Student: An arginine on a helix of our target, a THUMP domain-containing protein from Thermoproteota, meets both aromatic rings and backbone atoms of a 92-residue minibinder.

The target sequence: MSFNLIITCEPGRENIDWVFSQINSCIGTSYVIVRIRSSLILLAVSNPYEVWYNLKKCLYNKDTPIQRVIPVDEIVDPILDRVSRKAQEYALNRIPRDATYRVTLHGRLYSIDSSGRLVKISSMDAIKAIAEGIDRKVNLKNPDWVVYIRVVPYRRWSYVAAIGVAKAIVYKNIRVGEAVEPL

The starting binder: SNMKPILVEKEGNTYYVTFRHKNYPDIRADVFFSYEDDDDFELEVDYSKEPDELPKEFLKDLNKAITKIFFRAGNDQILELLLELASEDDDF

Folding the sequences together gives this model.
Amino acid sequence: MSFNLIITCEPGRENIDWVFSQINSCIGTSYVIVRIRSSLILLAVSNPYEVWYNLKKCLYNKDTPIQRVIPVDEIVDPILDRVSRKAQEYALNRIPRDATYRVTLHGRLYSIDSSGRLVKISSMDAIKAIAEGIDRKVNLKNPDWVVYIRVVPYRRWSYVAAIGVAKAIVYKNIRVGEAVEPL
Amino acid sequence: SNMKPILVEKEGNTYYVTFRHKNYPDIRADVFFSYEDDDDFELEVDYSKEPDELPKEFLKDLNKAITKIFFRAGNDQILELLLELASEDDDF
Repeated sequence: MSFNLIITCEPGRENIDWVFSQINSCIGTSYVIVRIRSSLILLAVSNPYEVWYNLKKCLYNKDTPIQRVIPVDEIVDPILDRVSRKAQEYALNRIPRDATYRVTLHGRLYSIDSSGRLVKISSMDAIKAIAEGIDRKVNLKNPDWVVYIRVVPYRRWSYVAAIGVAKAIVYKNIRVGEAVEPL
Repeated sequence: SNMKPILVEKEGNTYYVTFRHKNYPDIRADVFFSYEDDDDFELEVDYSKEPDELPKEFLKDLNKAITKIFFRAGNDQILELLLELASEDDDF
């Protein structure tokens, strides 16, 4: 079962219980628990952007251990070429031509060397490679949109790259600002 | 409550739990749970049926049961709690 939503929270199993109490109270939608790894919760939901919006609205002015609620558009192996292709596809389809963006990368990506082995790539080089295929204006300080990439443990022995492309507010702490407004 | 465990087995870090619901057929959950400390624990659940094919009420009750059992009970009390819940003489 794959996931399409990442929730991060304050550490501790009591905070996991609190997070799920708040999810159940705030949203009237079913979810599938794919994996919980300490303060990282992977869920499958029917509409991850709607869940983000509803949690943000519900938790406004409330004490919460939830930090970020991150809709995920696609998961792929954490291989630079595969991540770049998908991230660029979503970015070109979603980011308006006159909008600015940035790439945000949490975790490390790999390339495949001439012998077929995995080699870690510096975050700077990975971000540059991803951005080279996105014909949009970069703004590192105040981007309109974010190409969000996060390497997460998916199964006990494997990692995946979660990819999302949305307006910058989506990837901030859930308590920052209001819900995303249409343009 | 609309559901309870009825069969519980543990092997290593995996709990094999069969749940009974008042309104739906029994379902098995293979729950992997390991806990070292507050910064190093994990849970993974495999149901005997595809969870996205379950009725919404059923999945909601399963999520509540799983999270309450594994994240509200103390780590060393999880098996005891499951067995206690399974032994309750409820009208199901």

Tutor: That is target Arg13, near Ile16, Asp17 and Phe20. Beside them, the target strand bearing Ile36 pairs with the binder's fourth strand. All structures and binding changes here come from computation, not measurement.

Student: The first step is F41T. Binder Phe41 rests against target Gly12, Arg13, Ile16 and Ser38, and hydrogen-bonds to Ser38 through its backbone.

Tutor: Predicted affinity decreases, so the start stays. No reliable bound arrangement emerges; threonine is probably too small to cover that surface.

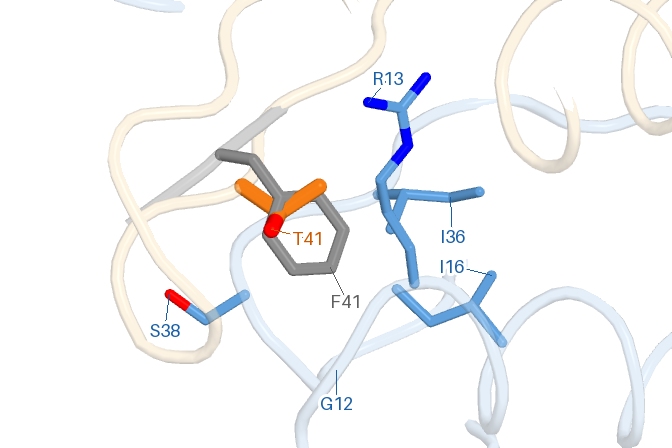
F41T, with the old side chain gray, the new orange, and target Gly12, Arg13, Ile16, Ile36 and Ser38 blue. These views use one predicted model apiece and draw its polar contacts as dashes; the description keeps to bonds found in a majority of the models.

Student: What about E9K/F71I? Binder Glu9 has no lasting contact, while Phe71 lies against target Arg13, Ile16 and Ile36.

Tutor: The pair comes out far ahead in the prediction, becoming the best design so far. Ile71 meets target Ile16, Asp17, Phe20 and Ile36, its backbone bonds to Arg13, and binder Val45 pairs with target Val34. Isoleucine may fit better, though neither mutation is isolated.

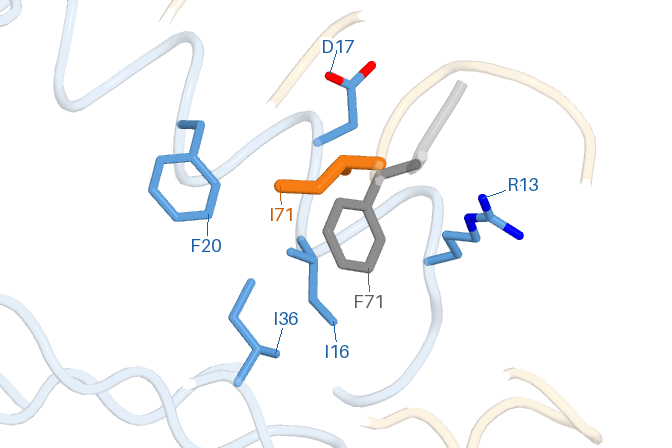
F71I with target Arg13, Ile16, Asp17, Phe20 and Ile36.

Student: And F33Y? Binder Phe33 now leans on target Arg13.

Tutor: It is predicted to be very damaging. Tyr33 hydrogen-bonds to that arginine, but the backbones of binder Phe70 and Ile71 no longer do. The hydroxyl may draw it away from better partners.

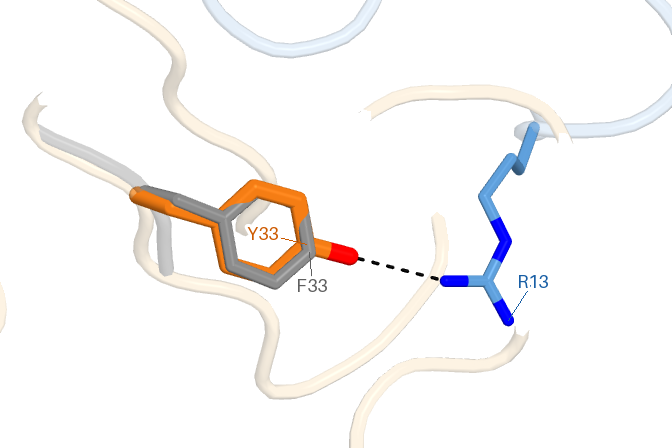
F33Y with target Arg13.

Student: S48G/I71F changes a binder loop serine without steady contacts and the isoleucine against target Ile16, Asp17, Phe20 and Ile36.

Tutor: This comes out behind in the prediction. Phe71 keeps those partners except Asp17, and binder Thr67 leaves target Phe20. That again suggests isoleucine fits better, although glycine could contribute.

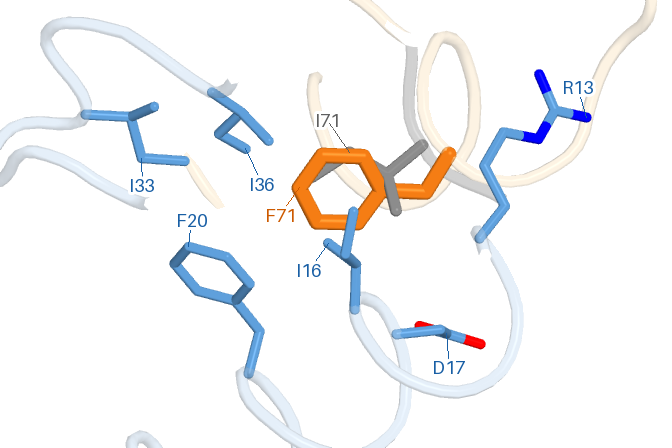
I71F with target Arg13, Ile16, Asp17, Phe20, Ile33 and Ile36.

Student: What of D46E/R72S? Binder Asp46 grazes target Arg155, and binder Arg72 forms a salt bridge with target Asp17.

Tutor: The step is predicted to destabilize the complex. Glu46 still only grazes its partner, while Ser72 hydrogen-bonds to Asp17. Losing the charge pairing is a plausible cause.

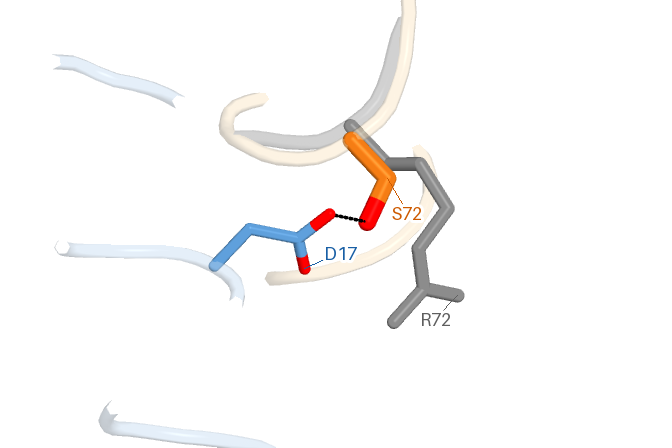
R72S with target Asp17.

Student: In K49V/N75W, binder Lys49 starts out brushing target Met1, and binder Asn75 hydrogen-bonding to target Arg13.

Tutor: Predicted affinity decreases sharply. Neither replacement holds a contact, and binder Tyr47 leaves target Met1. The missing bond to Arg13 may matter, but the mutations cannot be separated.

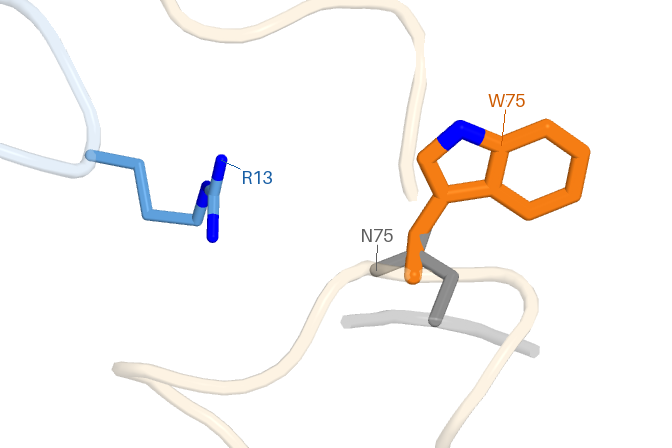
N75W with target Arg13.

Student: How does F41H fare? Binder Phe41 now sits against target Ile16 and Ile36, its backbone paired with Ser38.

Tutor: Far behind in the prediction, with no dependable placement of the binder. Together with threonine, this suggests the position needs hydrophobic bulk, which a smaller, polar ring cannot supply.

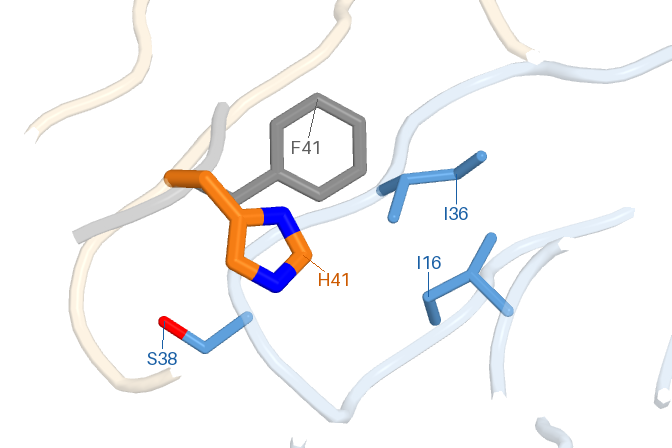
F41H with target Ile16, Ile36 and Ser38.

Student: And F33W/K49V, replacing the binder's ring on target Arg13 and its lysine near target Met1?

Tutor: That is predicted to destabilize the complex greatly. Trp33 hardly reaches Arg13, and Val49 has no steady partner. Position 33 may resist enlargement, though K49V also appears in another damaging pair.

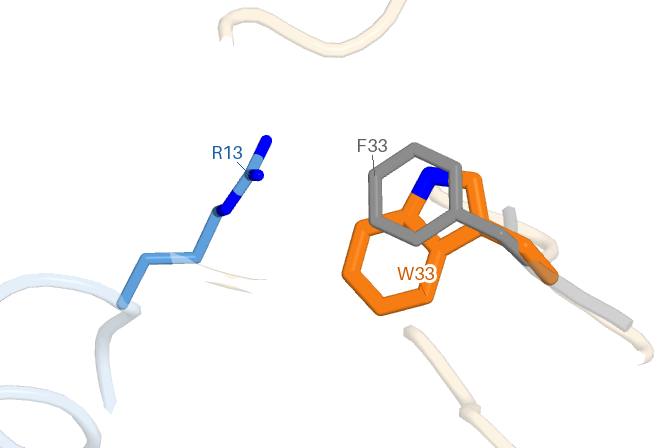
F33W with target Arg13.

Student: Next is E44L/K56H. Binder Glu44 forms a salt bridge with target Arg35 and touches Arg155; binder Lys56 skims target Ser30.

Tutor: Predicted affinity decreases. Leu44 lies against target Arg35, Arg155 and Arg156, and His56 hydrogen-bonds to Ser30, but binder Ile71 loses target Phe20 and Ile36. Such a positive patch probably prefers an acid, although histidine may share the blame.

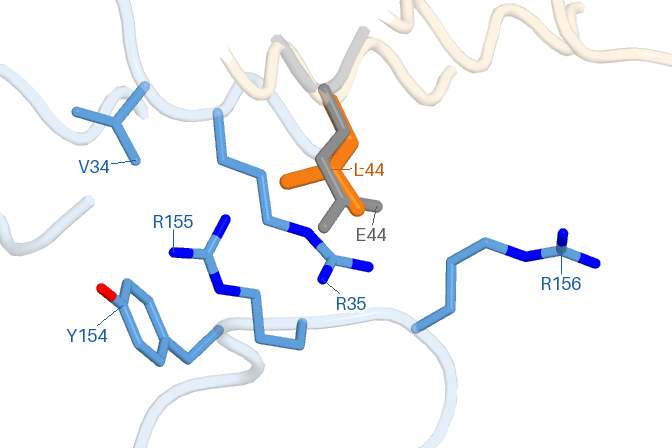
E44L with target Val34, Arg35, Tyr154, Arg155 and Arg156.

Student: What about K64A? This lysine on the binder's first helix has no regular target partner.

Tutor: It is predicted to be advantageous and joins the best design so far. Alanine has no partner either, so the contacts leave the gain unexplained.

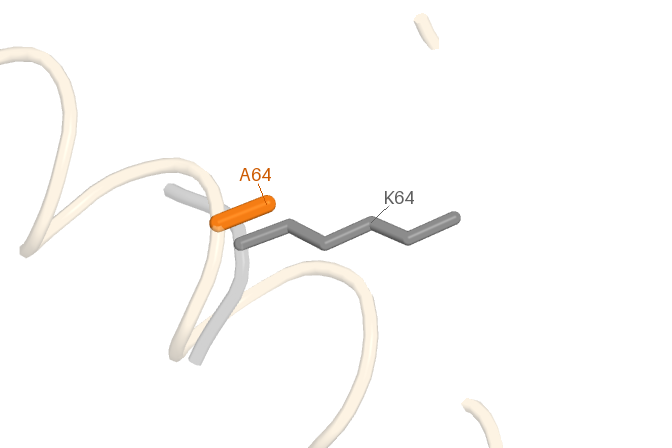
K64A, with no target residue close enough to draw.

Student: Y24H/A86K changes a binder loop and the second helix, at positions without steady target contacts.

Tutor: The pair comes out far behind in the prediction. Neither new residue engages the target, but binder Tyr47 loses its hydrogen bond to target Ile33's backbone. An effect on the binder's fold is possible.

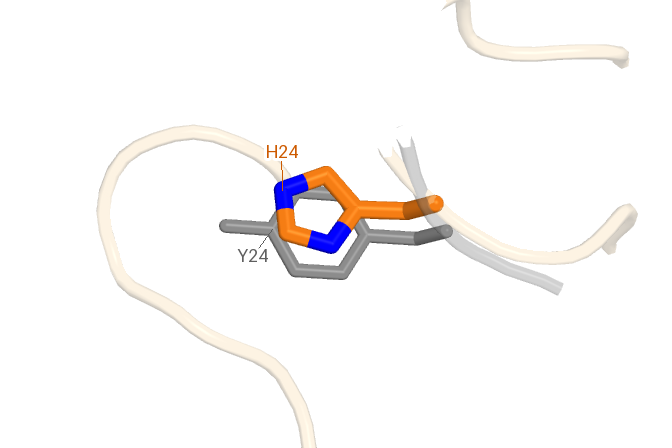
Y24H, with no target residue near enough to show.

Student: And D46Q/E88S? Binder Asp46 only grazes target Arg155, and binder Glu88 holds no contact.

Tutor: Predicted affinity increases, and both mutations are carried forward. Gln46 settles against Arg155 as binder Glu44 leaves it; Ser88 remains unengaged. Glutamine may lie better along the arginine, but its contribution is not isolated.

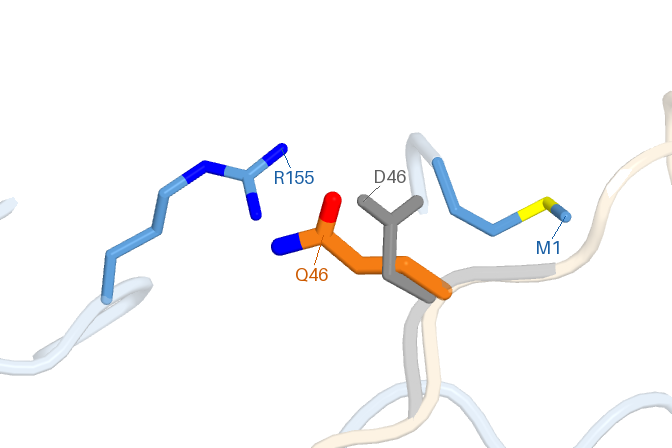
D46Q with target Met1 and Arg155.

Student: In F32Q/E50M, the binder's phenylalanine rests on target Arg156, and its glutamate just reaches target Met1.

Tutor: The step is predicted to be tolerated, without a gain, and is not kept. Met50 settles on Met1, while Gln32 loses its contact and binder Pro51 leaves target Met1 and Val32. Gains and losses may cancel.

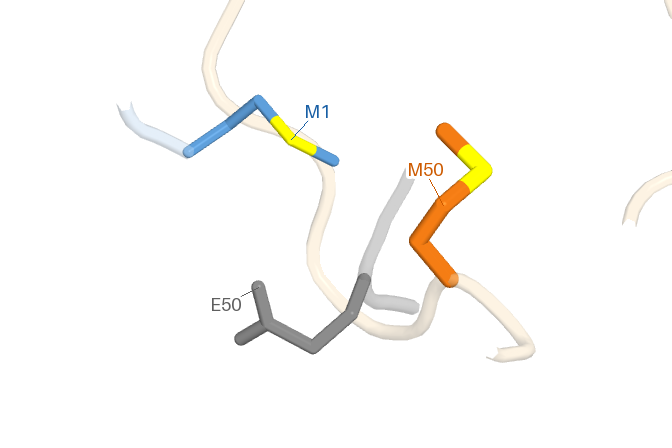
E50M with target Met1.

Student: What about Q46D/R72S, altering the binder's contact with target Arg155 and its salt bridge to target Asp17?

Tutor: Predicted affinity decreases steeply. Asp46 holds no contact, and Ser72 offers Asp17 only a hydrogen bond. Both losses may count, consistent with the earlier steps at these positions.

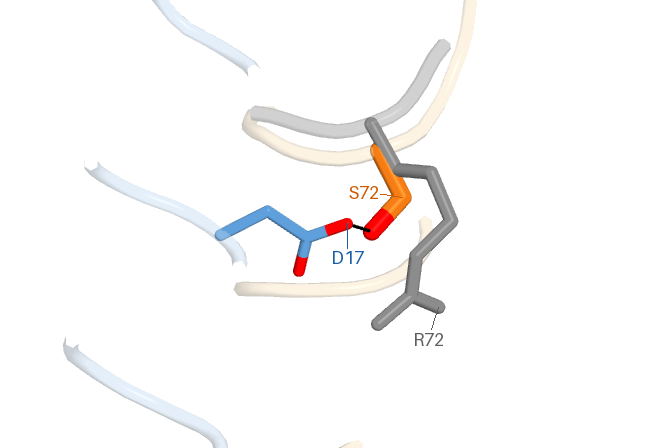
R72S with target Asp17.

Student: And V45K? Binder Val45 pairs backbone to backbone with target Val34.

Tutor: It is predicted to be highly damaging. Lys45 keeps that pairing and touches target Ile33, while contacts around target Arg13 rearrange. A long, charged side chain may be hard to accommodate where the strands meet.

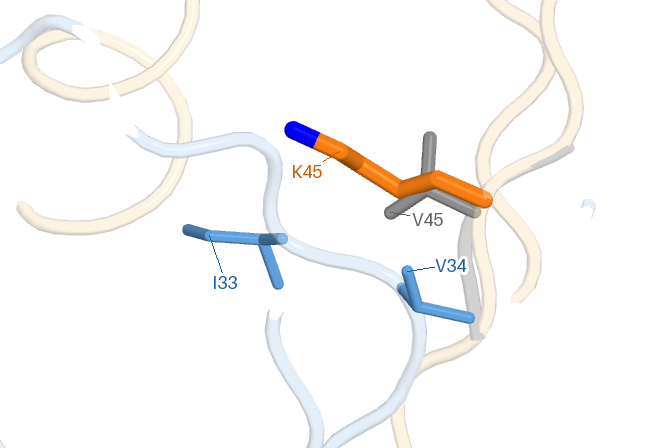
V45K with target Ile33 and Val34.

Student: How about K56P, where the binder's first helix skims target Ser30?

Tutor: Predicted affinity is essentially unchanged, so lysine stays. Proline brushes target Thr29 and Ser30. It often disrupts helices, but is probably accepted this near the helix's beginning.

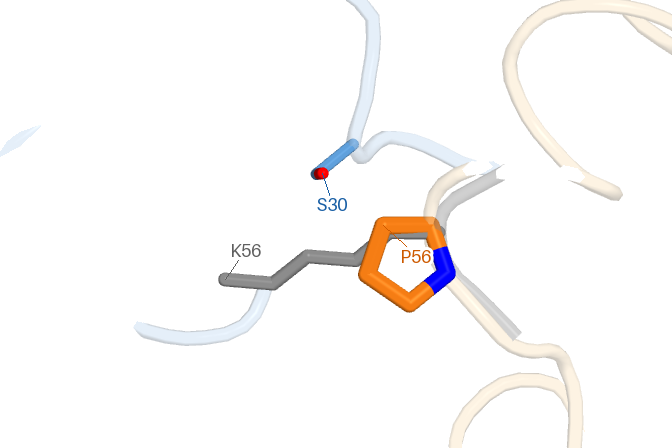
K56P with target Ser30.

Student: V17F replaces a valine on the binder's second strand that has no lasting target contact.

Tutor: It comes out level in the prediction and is set aside. Phe17 stays unengaged too. Binder Phe41 gains side contact with target Ser38 while binder Ile71 loses target Phe20, perhaps an even trade.

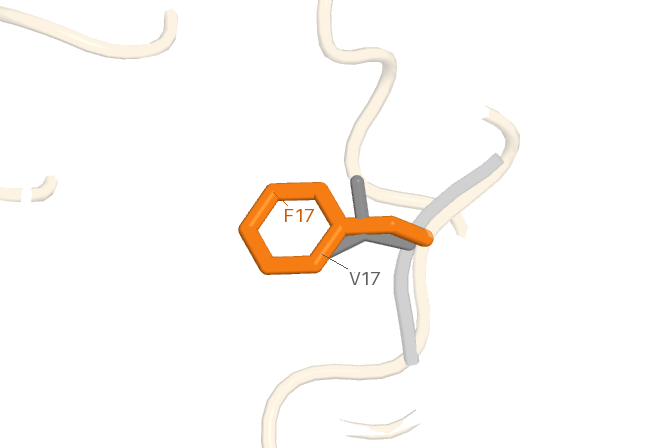
V17F, with no target residue close enough to draw.

Student: And L62F? This leucine in the binder's first helix also lacks a steady target partner.

Tutor: It is predicted to stabilize the complex and is kept. Phe62 stays off the target, yet binder Asp38 and Asp39 gain hydrogen bonds with target Arg13 as binder Phe33 and Tyr35 leave it. Binder Glu44 also regains target Arg155. The larger ring might adjust the binder's internal packing.

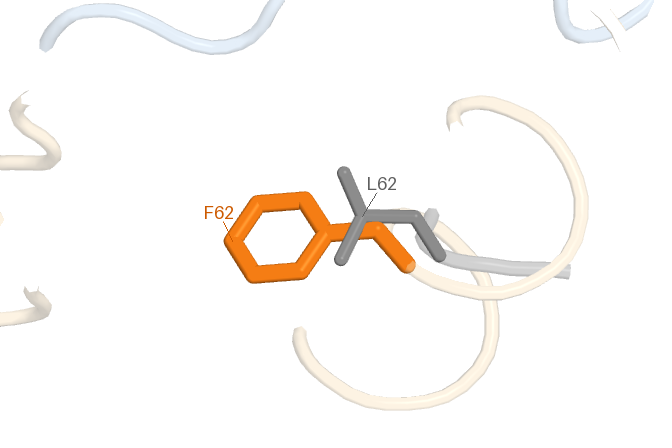
L62F, with no target residue near enough to show.

Student: Which design is best overall?

Tutor: The one carrying E9K/D46Q/L62F/K64A/F71I/E88S, which comes out far ahead of the start in the prediction and has a confidently modelled interface.

Its sequence: SNMKPILVKKEGNTYYVTFRHKNYPDIRADVFFSYEDDDDFELEVQYSKEPDELPKEFLKDFNAAITKIFIRAGNDQILELLLELASSDDDF

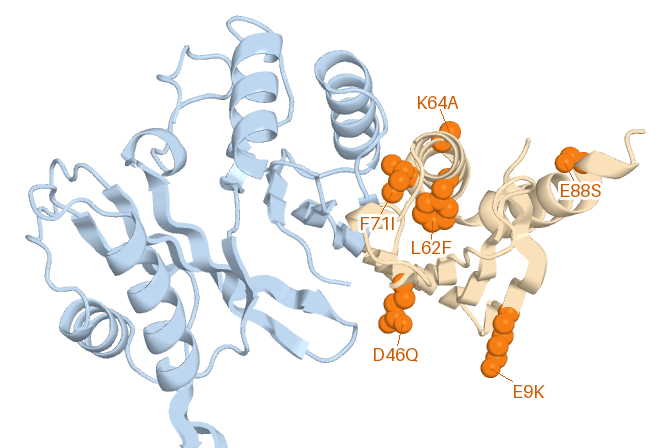
The final complex, with the target pale blue, the binder pale orange and side chains that differ from the start as orange spheres.

Student: So what does this target want from a binder?

Tutor: The predictions favor a binder strand whose residues 41, 43 and 45 pair with the backbone of target Ser38, Ile36 and Val34. Binder position 41 does best with a large hydrophobic ring against target Ile16 and Ile36, and position 45 with compact valine rather than lysine. Target Arg13 takes hydrogen bonds from binder Asn75 and the backbone at 38, 70 and 71.

Less certainly, since these mutations came in pairs, the predictions favor binder isoleucine at 71 against the target helix, arginine at 72 opposite target Asp17, glutamate at 44 opposite target Arg35, and glutamine at 46. Binder Phe62 and Ala64 appear to help indirectly. The predictions argue against smaller polar residues at binder position 41, enlarging Phe33, and trading salt bridges for neutral contacts.